# A nanobody against a heavy metal transporter

## The starting interface

The starting design is a 113-residue nanobody that sits across a helix and neighbouring strands of a heavy metal transporter from a Clostridiales bacterium, possibly just one domain of it. All structures and outcomes here are computed predictions, untested by experiment.

Target sequence: MKKKFILEGLGCANCASKMEKAISKLPGVNEASINFMFKKLVIDADDDKMPSVIEEAEKIVRRIEPDTRMVPAI

Starting design: EVQLVESGGGVVQPGGSLRLSCVASRISFSLLYMAWYRQTPGNQRDWLATIFRFGRQDYADSVKGRFTVSRDNAKNTVYLQMNSLRPEDTALYYCRDILDDYWGQGTLVTVSS

A model of the two together, with the target as the first chain:
Amino acid sequence: MKKKFILEGLGCANCASKMEKAISKLPGVNEASINFMFKKLVIDADDDKMPSVIEEAEKIVRRIEPDTRMVPAI
Amino acid sequence: EVQLVESGGGVVQPGGSLRLSCVASRISFSLLYMAWYRQTPGNQRDWLATIFRFGRQDYADSVKGRFTVSRDNAKNTVYLQMNSLRPEDTALYYCRDILDDYWGQGTLVTVSS
């Protein structure tokens, strides 16, 4: 399944690249991408892994940029 | 199939409080990642708060310190406690199941003298 998030407060392109790499390595992730211009994170992960992937991705985002929030996109 | 039903909306004076409820039918663990939104006429739905599987919470700056999200898994319910309400909080309030992308029908909150 694919889930989309807005990274509110994302201000560092290098940080976004680090987030993208780390999230892509999480178990069950097929693909993760961050568009820095639009502050958009897209995660494609196995359906049964998506709950844990979201939790771990949020931890990664907060660790790399503490003021950045992972907000569910509409 | 999951249905989300919001309740607790109404008319309240500025400075007042309301507690909204969002009850999920059928499947309790589908409440893993829940969010509250609100919408005024002619505008997009605005994100307010998210409550994660193990109780972690995030808030939009516009409501931080005034609104509190909580959950009661035994009742398949998520709550939004709204304090210090202002006229600009007048809106239709929605809950959303983030994982399965279900929305409730909304509950109307009017903050007026």

Numbering runs sequentially along each chain, without an antibody scheme. The binder's CDR1 loop meets target Pro51 and Ile54, while CDR2 follows the helix past target Glu55, Glu58 and Arg62. CDR3 reaches target Lys3, Pro51, Pro72 and Ala73, and the framework lies along target Arg69 to Ile74. Each step is compared with the parent sequence, the best design so far.

## CDR1 and CDR2 along the helix

Problem 1. What does Leu32 to Tyr do in CDR1?

Solution. Predicted affinity is about level, and Leu stays. Leu32 rests on target Pro51, whereas the larger Tyr finds no lasting partner. Binder Trp47 gains contact with target Arg69.

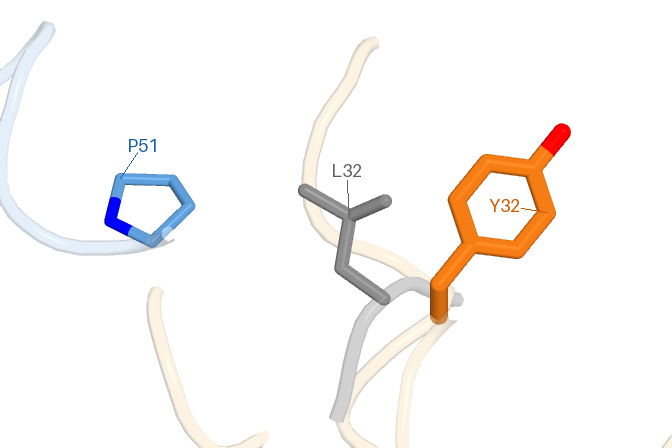
Leu32 to Tyr near target Pro51, with the old side chain gray, the new one orange and target residues blue. Throughout, dashed lines are the polar contacts of just the one model drawn; a bond that most other predictions lack is treated as absent in the text.

Problem 2. How do Ser30 to Arg in CDR1 and Phe54 to Tyr in CDR2 fare together?

Solution. The design ranks higher and becomes the parent sequence. Position 30 makes no persistent contact either way, and both rings at 54 lie against target Glu55. A hydroxyl may suit that polar surface, but the contacts do not explain the gain.

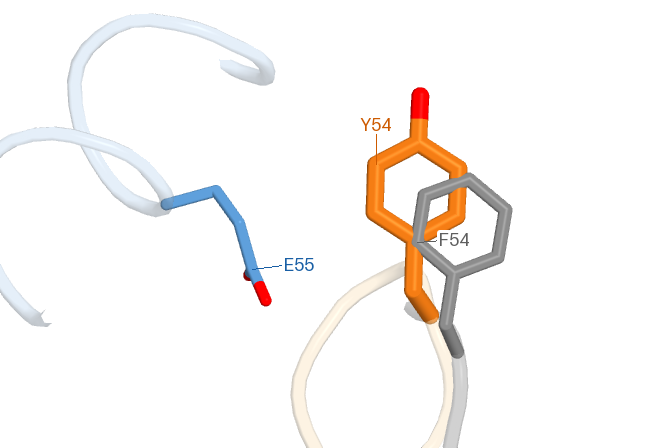
Phe54 to Tyr beside target Glu55.

Problem 3. What follows from Arg53 to Thr and Arg56 to Thr in CDR2?

Solution. Predicted affinity falls sharply, and both are discarded. In the parent sequence, Arg53 touches target Pro51 and Arg56 forms a salt bridge with target Glu58. The variant has no reliable placement, perhaps because the short threonines cannot reach the helix.

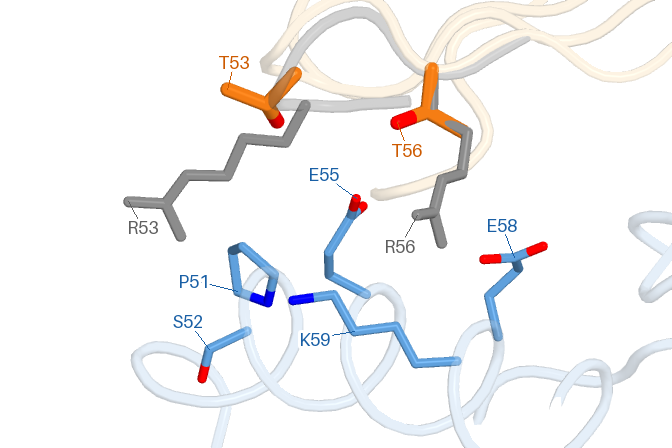
Arg53 to Thr and Arg56 to Thr, overlaid on the earlier pose near target Pro51, Glu55 and Glu58.

Problem 4. What about Tyr33 to Thr in CDR1 with Arg56 to Trp in CDR2?

Solution. Predicted affinity rises greatly, and both carry forward. Thr33 gives up tyrosine's hydrogen bond to the target Pro51 backbone and only grazes target Ile54 and Glu55. Trp56 replaces the salt bridge to target Glu58 with a hydrogen bond and lies against Glu58 and Arg62, plausibly relieving repulsion from that arginine. Binder Arg53 and Tyr54 gain backbone hydrogen bonds with target Glu55. Neither substitution can be credited alone.

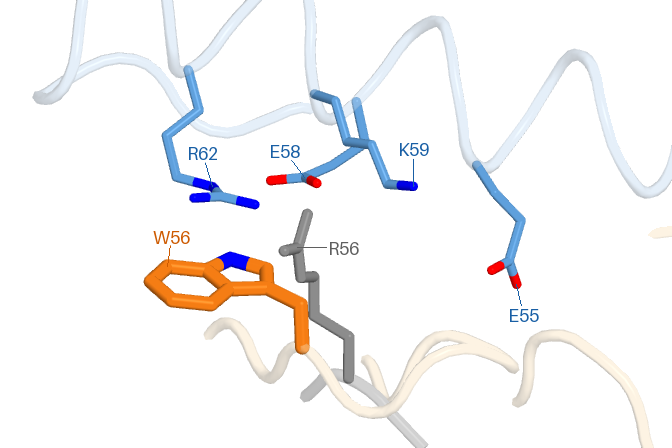
Arg56 to Trp among target Glu55, Glu58, Lys59 and Arg62.

## CDR2 at the strand and CDR1 at the helix tip

Problem 5. How does binder Asp58 to Met fare in CDR2?

Solution. It ranks far lower, so Asp stays. Met removes a negative charge near target Glu58, keeps contact with target Arg69 and adds target Met70, but binder Tyr54 loses its backbone hydrogen bond to target Glu55. The aspartate's attraction to Arg69 may outweigh its apparent charge conflict.

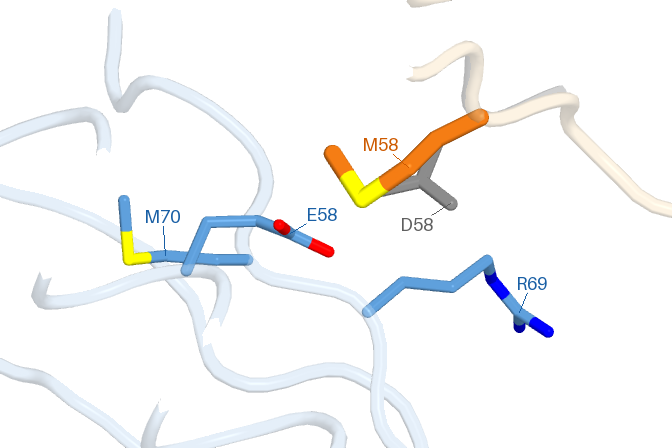
Binder Asp58 to Met near target Glu58, Arg69 and Met70.

Problem 6. What does Leu32 to Tyr do in the present parent sequence?

Solution. The ranking again hardly moves, and Leu remains. This time both side chains touch target Pro51. Binder Phe52 gains contact with target Glu55, while binder Arg53 loses its packing and salt bridge there.

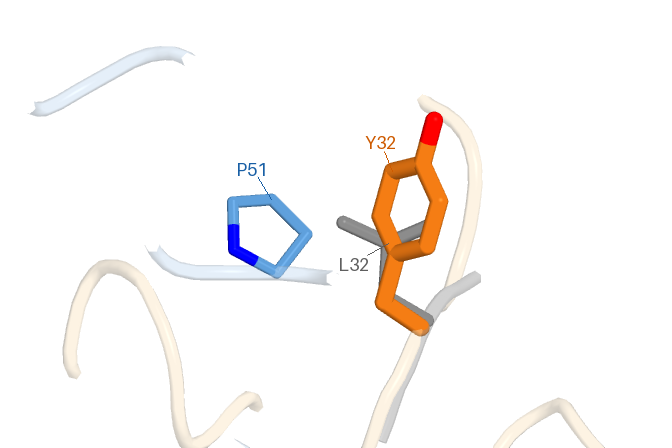
Leu32 to Tyr beside target Pro51.

## The middle of the helix

Problem 7. What is the effect of Phe52 to His in CDR2?

Solution. It is predicted to destabilize the complex severely and is dropped. Phe52 lies against target Ile54 and Glu58, while the His variant cannot be placed with confidence. The smaller, more polar ring probably covers this patch poorly.

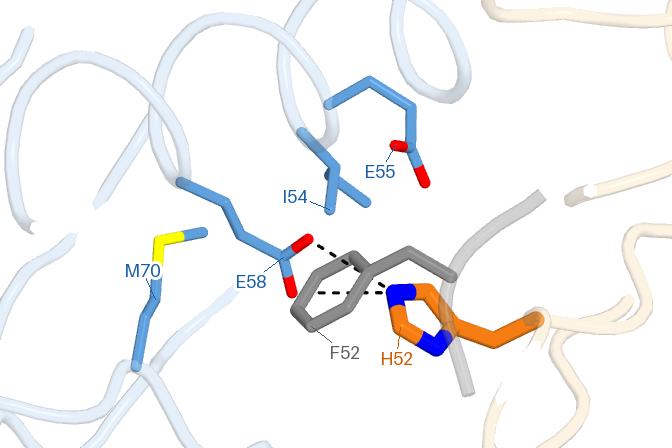
Phe52 to His near target Ile54, Glu55, Glu58 and Met70.

Problem 8. What is the effect of Phe52 to Tyr?

Solution. It is expected to help and joins the parent sequence. The ring keeps target Glu58 and trades target Ile54 for Glu55, while binder Arg96 comes near the like-charged target Lys3. Tyr may work by preserving the ring's shape while adding a polar tip.

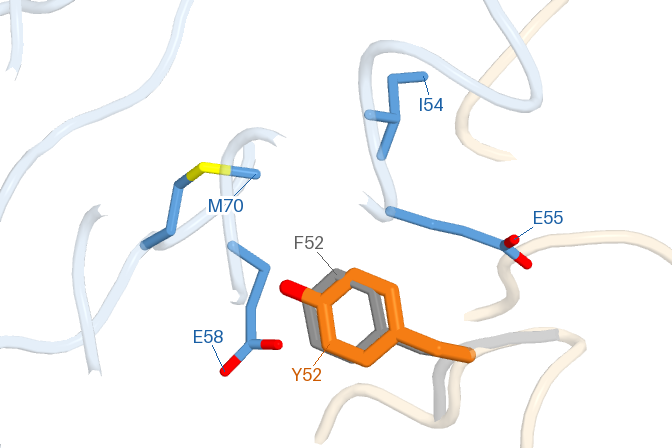
Phe52 to Tyr near target Ile54, Glu55, Glu58 and Met70.

## CDR2 and CDR3 across helix and strands

Problem 9. How do Tyr52 to Asn in CDR2 and Leu99 to Lys in CDR3 fare?

Solution. The pair ranks far lower and is set aside, with its pose uncertain. Asn removes the ring lying on target Glu55 and Glu58. Lys brings a charge to where Leu99 nestles among the nonpolar target Met1, Met50 and Pro51. Either could be responsible.

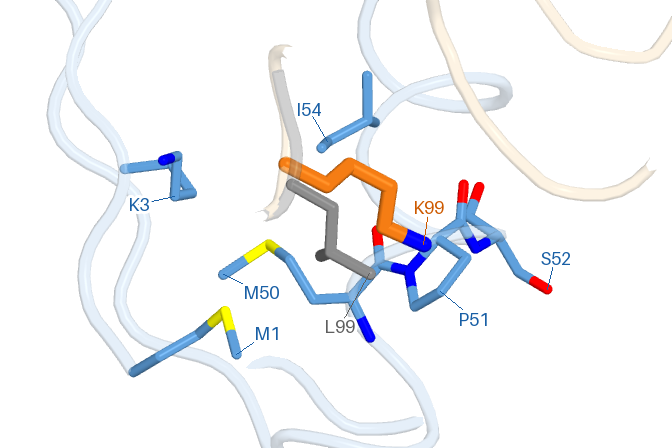
Leu99 to Lys, overlaid on the earlier pose near target Met1, Lys3, Met50 and Pro51.

Problem 10. What if Tyr52 to Asn comes with Tyr54 to Leu?

Solution. Predicted affinity falls steeply, so both tyrosines stay. In the parent sequence, Tyr54 leans on target Glu55 and Lys59 and hydrogen bonds to target Glu58 and Arg62. A leucine side chain cannot make such bonds, and losing two rings may explain why no dependable pose emerges.

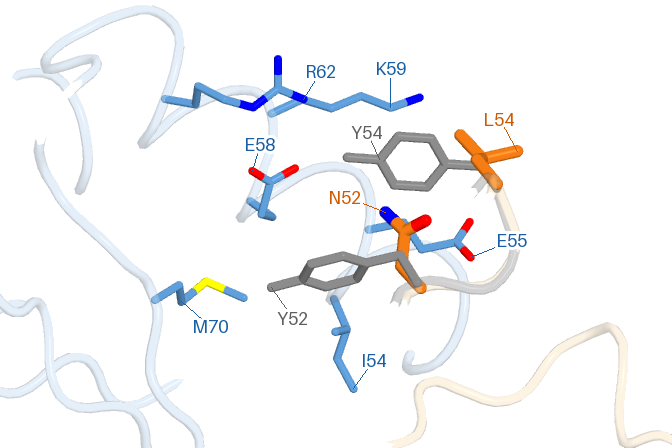
Tyr52 to Asn and Tyr54 to Leu, overlaid on the earlier pose near target Glu55, Glu58, Lys59 and Arg62.

Problem 11. What do binder Asp58 to Glu in CDR2 and Ile98 to Phe in CDR3 do?

Solution. They are expected to hurt badly, and neither is kept. Asp58 touches target Arg69, while Ile98 rests on target Pro72 and makes a backbone hydrogen bond with target Lys3. Both replacements are larger, so crowding is possible, but the new pose is too uncertain to tell.

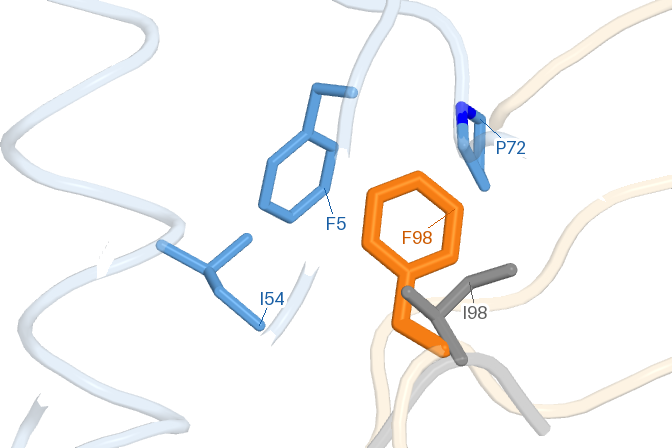
Ile98 to Phe near target Phe5, Ile54 and Pro72.

Problem 12. How does Tyr52 to Trp compare?

Solution. It ranks far lower, leaving Tyr in place. Trp keeps target Glu58 and exchanges target Glu55 for Ile54 and Met70. However, binder Thr33 loses its packing on target Ile54, as does binder Trp56 on target Glu58. The double ring seems to gain contacts at its neighbours' expense.

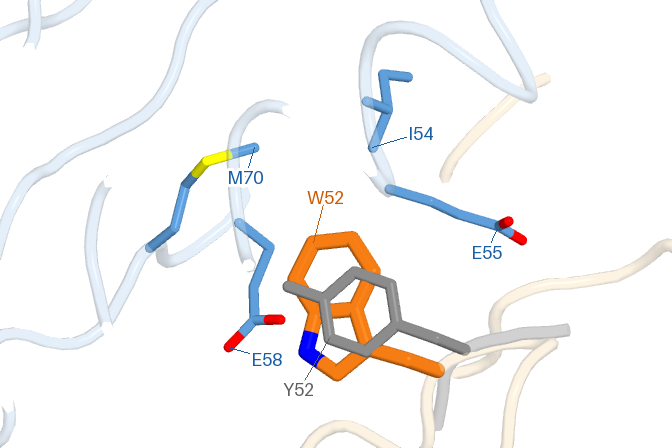
Tyr52 to Trp near target Ile54, Glu55, Glu58 and Met70.

Problem 13. What comes of Arg53 to Gln in CDR2 with Arg96 to Phe in CDR3?

Solution. Predicted affinity falls a long way, and both arginines remain. Arg53 forms a salt bridge with target Glu55, and Arg96 hydrogen bonds to the target Ala73 backbone. Gln lacks the charge and Phe the side-chain donor, and either loss might account for the poorly defined pose.

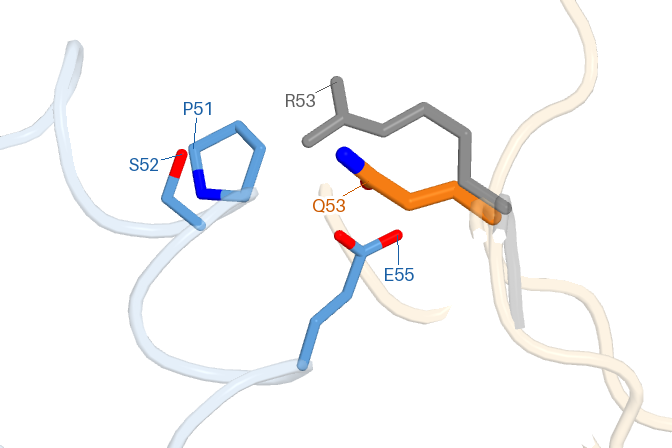
Arg53 to Gln, overlaid on the earlier pose near target Pro51, Ser52 and Glu55.

Problem 14. What about Arg96 to Leu and Leu99 to His, both in CDR3?

Solution. Strong destabilization is predicted, so the parent sequence stands. No trustworthy pose results. Leu96 would ease repulsion from target Lys3 but forfeit the hydrogen bond to target Ala73, and His99 may be too polar for target Met1, Met50 and Pro51.

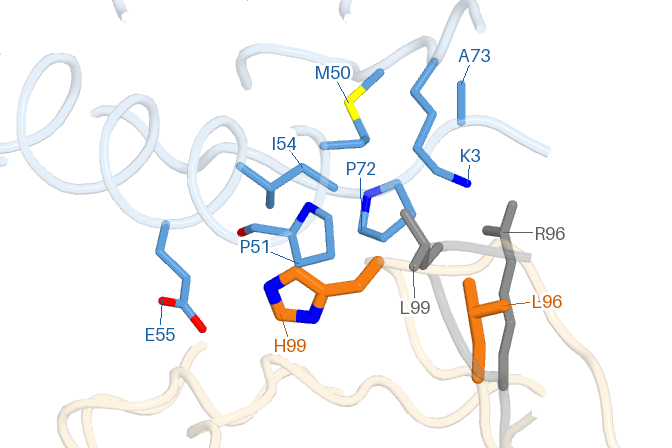
Arg96 to Leu and Leu99 to His near target Lys3, Met50, Pro51 and Ala73.

## CDR1 and CDR2 where helix meets strands

Problem 15. How do Thr33 to Tyr in CDR1 and binder Asp58 to Ile in CDR2 fare?

Solution. The design ranks far lower and is not retained. The binder sits differently: Thr33 touches target Ile54, whereas Tyr33 meets target Phe5 and Pro72 and hydrogen bonds to the target Met70 backbone. Ile58 keeps target Arg69 and adds Val71. Extra bulk at 33 or the missing acid at 58 could be the cause.

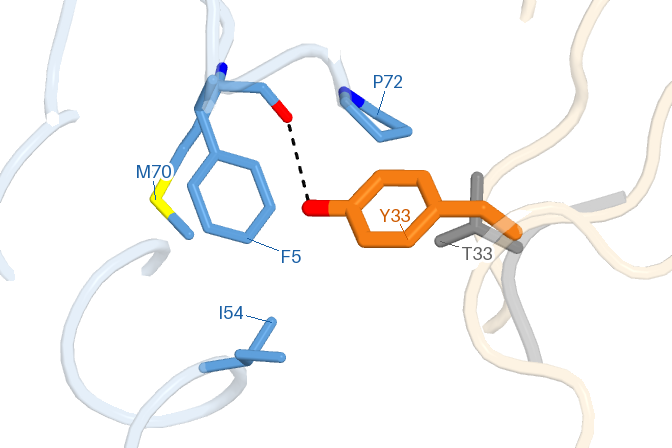
Thr33 to Tyr, with the old binder overlaid on the new pose near target Phe5, Ile54, Met70 and Pro72.

Problem 16. What does Thr33 to Glu do?

Solution. It is expected to hurt greatly, so Thr stays. The variant has no convincing placement. Thr33 sits against the nonpolar target Ile54, where a longer, charged side chain is probably costly to bury and may be repelled by target Glu55.

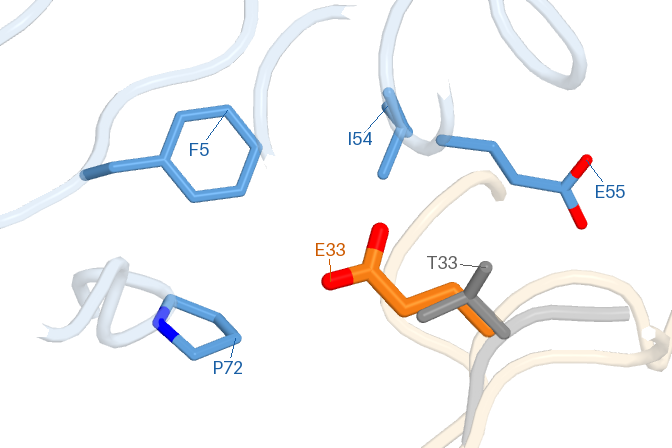
Thr33 to Glu, overlaid on the earlier pose near target Phe5, Ile54, Glu55 and Pro72.

## The whole interface

The best design comes from step 8 and ranks far above the start, with a confidently predicted interface. It carries Ser30 to Arg, Tyr33 to Thr, Phe52 to Tyr, Phe54 to Tyr and Arg56 to Trp.

Final design: EVQLVESGGGVVQPGGSLRLSCVASRISFRLLTMAWYRQTPGNQRDWLATIYRYGWQDYADSVKGRFTVSRDNAKNTVYLQMNSLRPEDTALYYCRDILDDYWGQGTLVTVSS

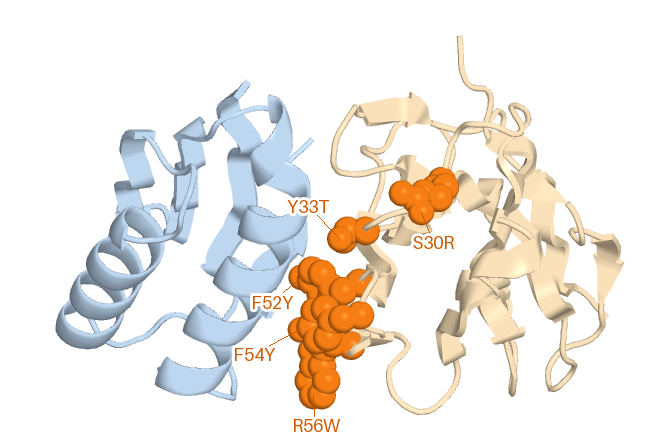
The final complex, with the target pale blue, the binder pale orange and the substituted side chains as orange spheres.

The predictions favor aromatic side chains with polar groups along the target's charged helix, from Glu55 to Arg62. The clearest evidence is at binder position 52, where Tyr ranks above Phe, and His and Trp fall far behind. Binder Tyr54, Trp56 and a small, neutral Thr33 are also favored, though each enters as one of a pair. Position 32 accepts Leu or Tyr.

Elsewhere, the favored binder keeps Arg53 beside target Glu55, Asp58 beside target Arg69, Arg96 at the target Ala73 backbone, and aliphatic Ile98 and Leu99 on nonpolar patches. Of these, only Asp58 is tested alone. Framework Tyr37, Trp47, Asp61 and Trp103 contact the target's C-terminal stretch and are never varied.

The predictions argue against an acid at binder position 33, a smaller or larger ring at 52, a nonpolar residue at 58 and, less certainly, a polar one at 99. They also caution against removing a charged residue merely because a like charge lies nearby, since it may have another partner on the target.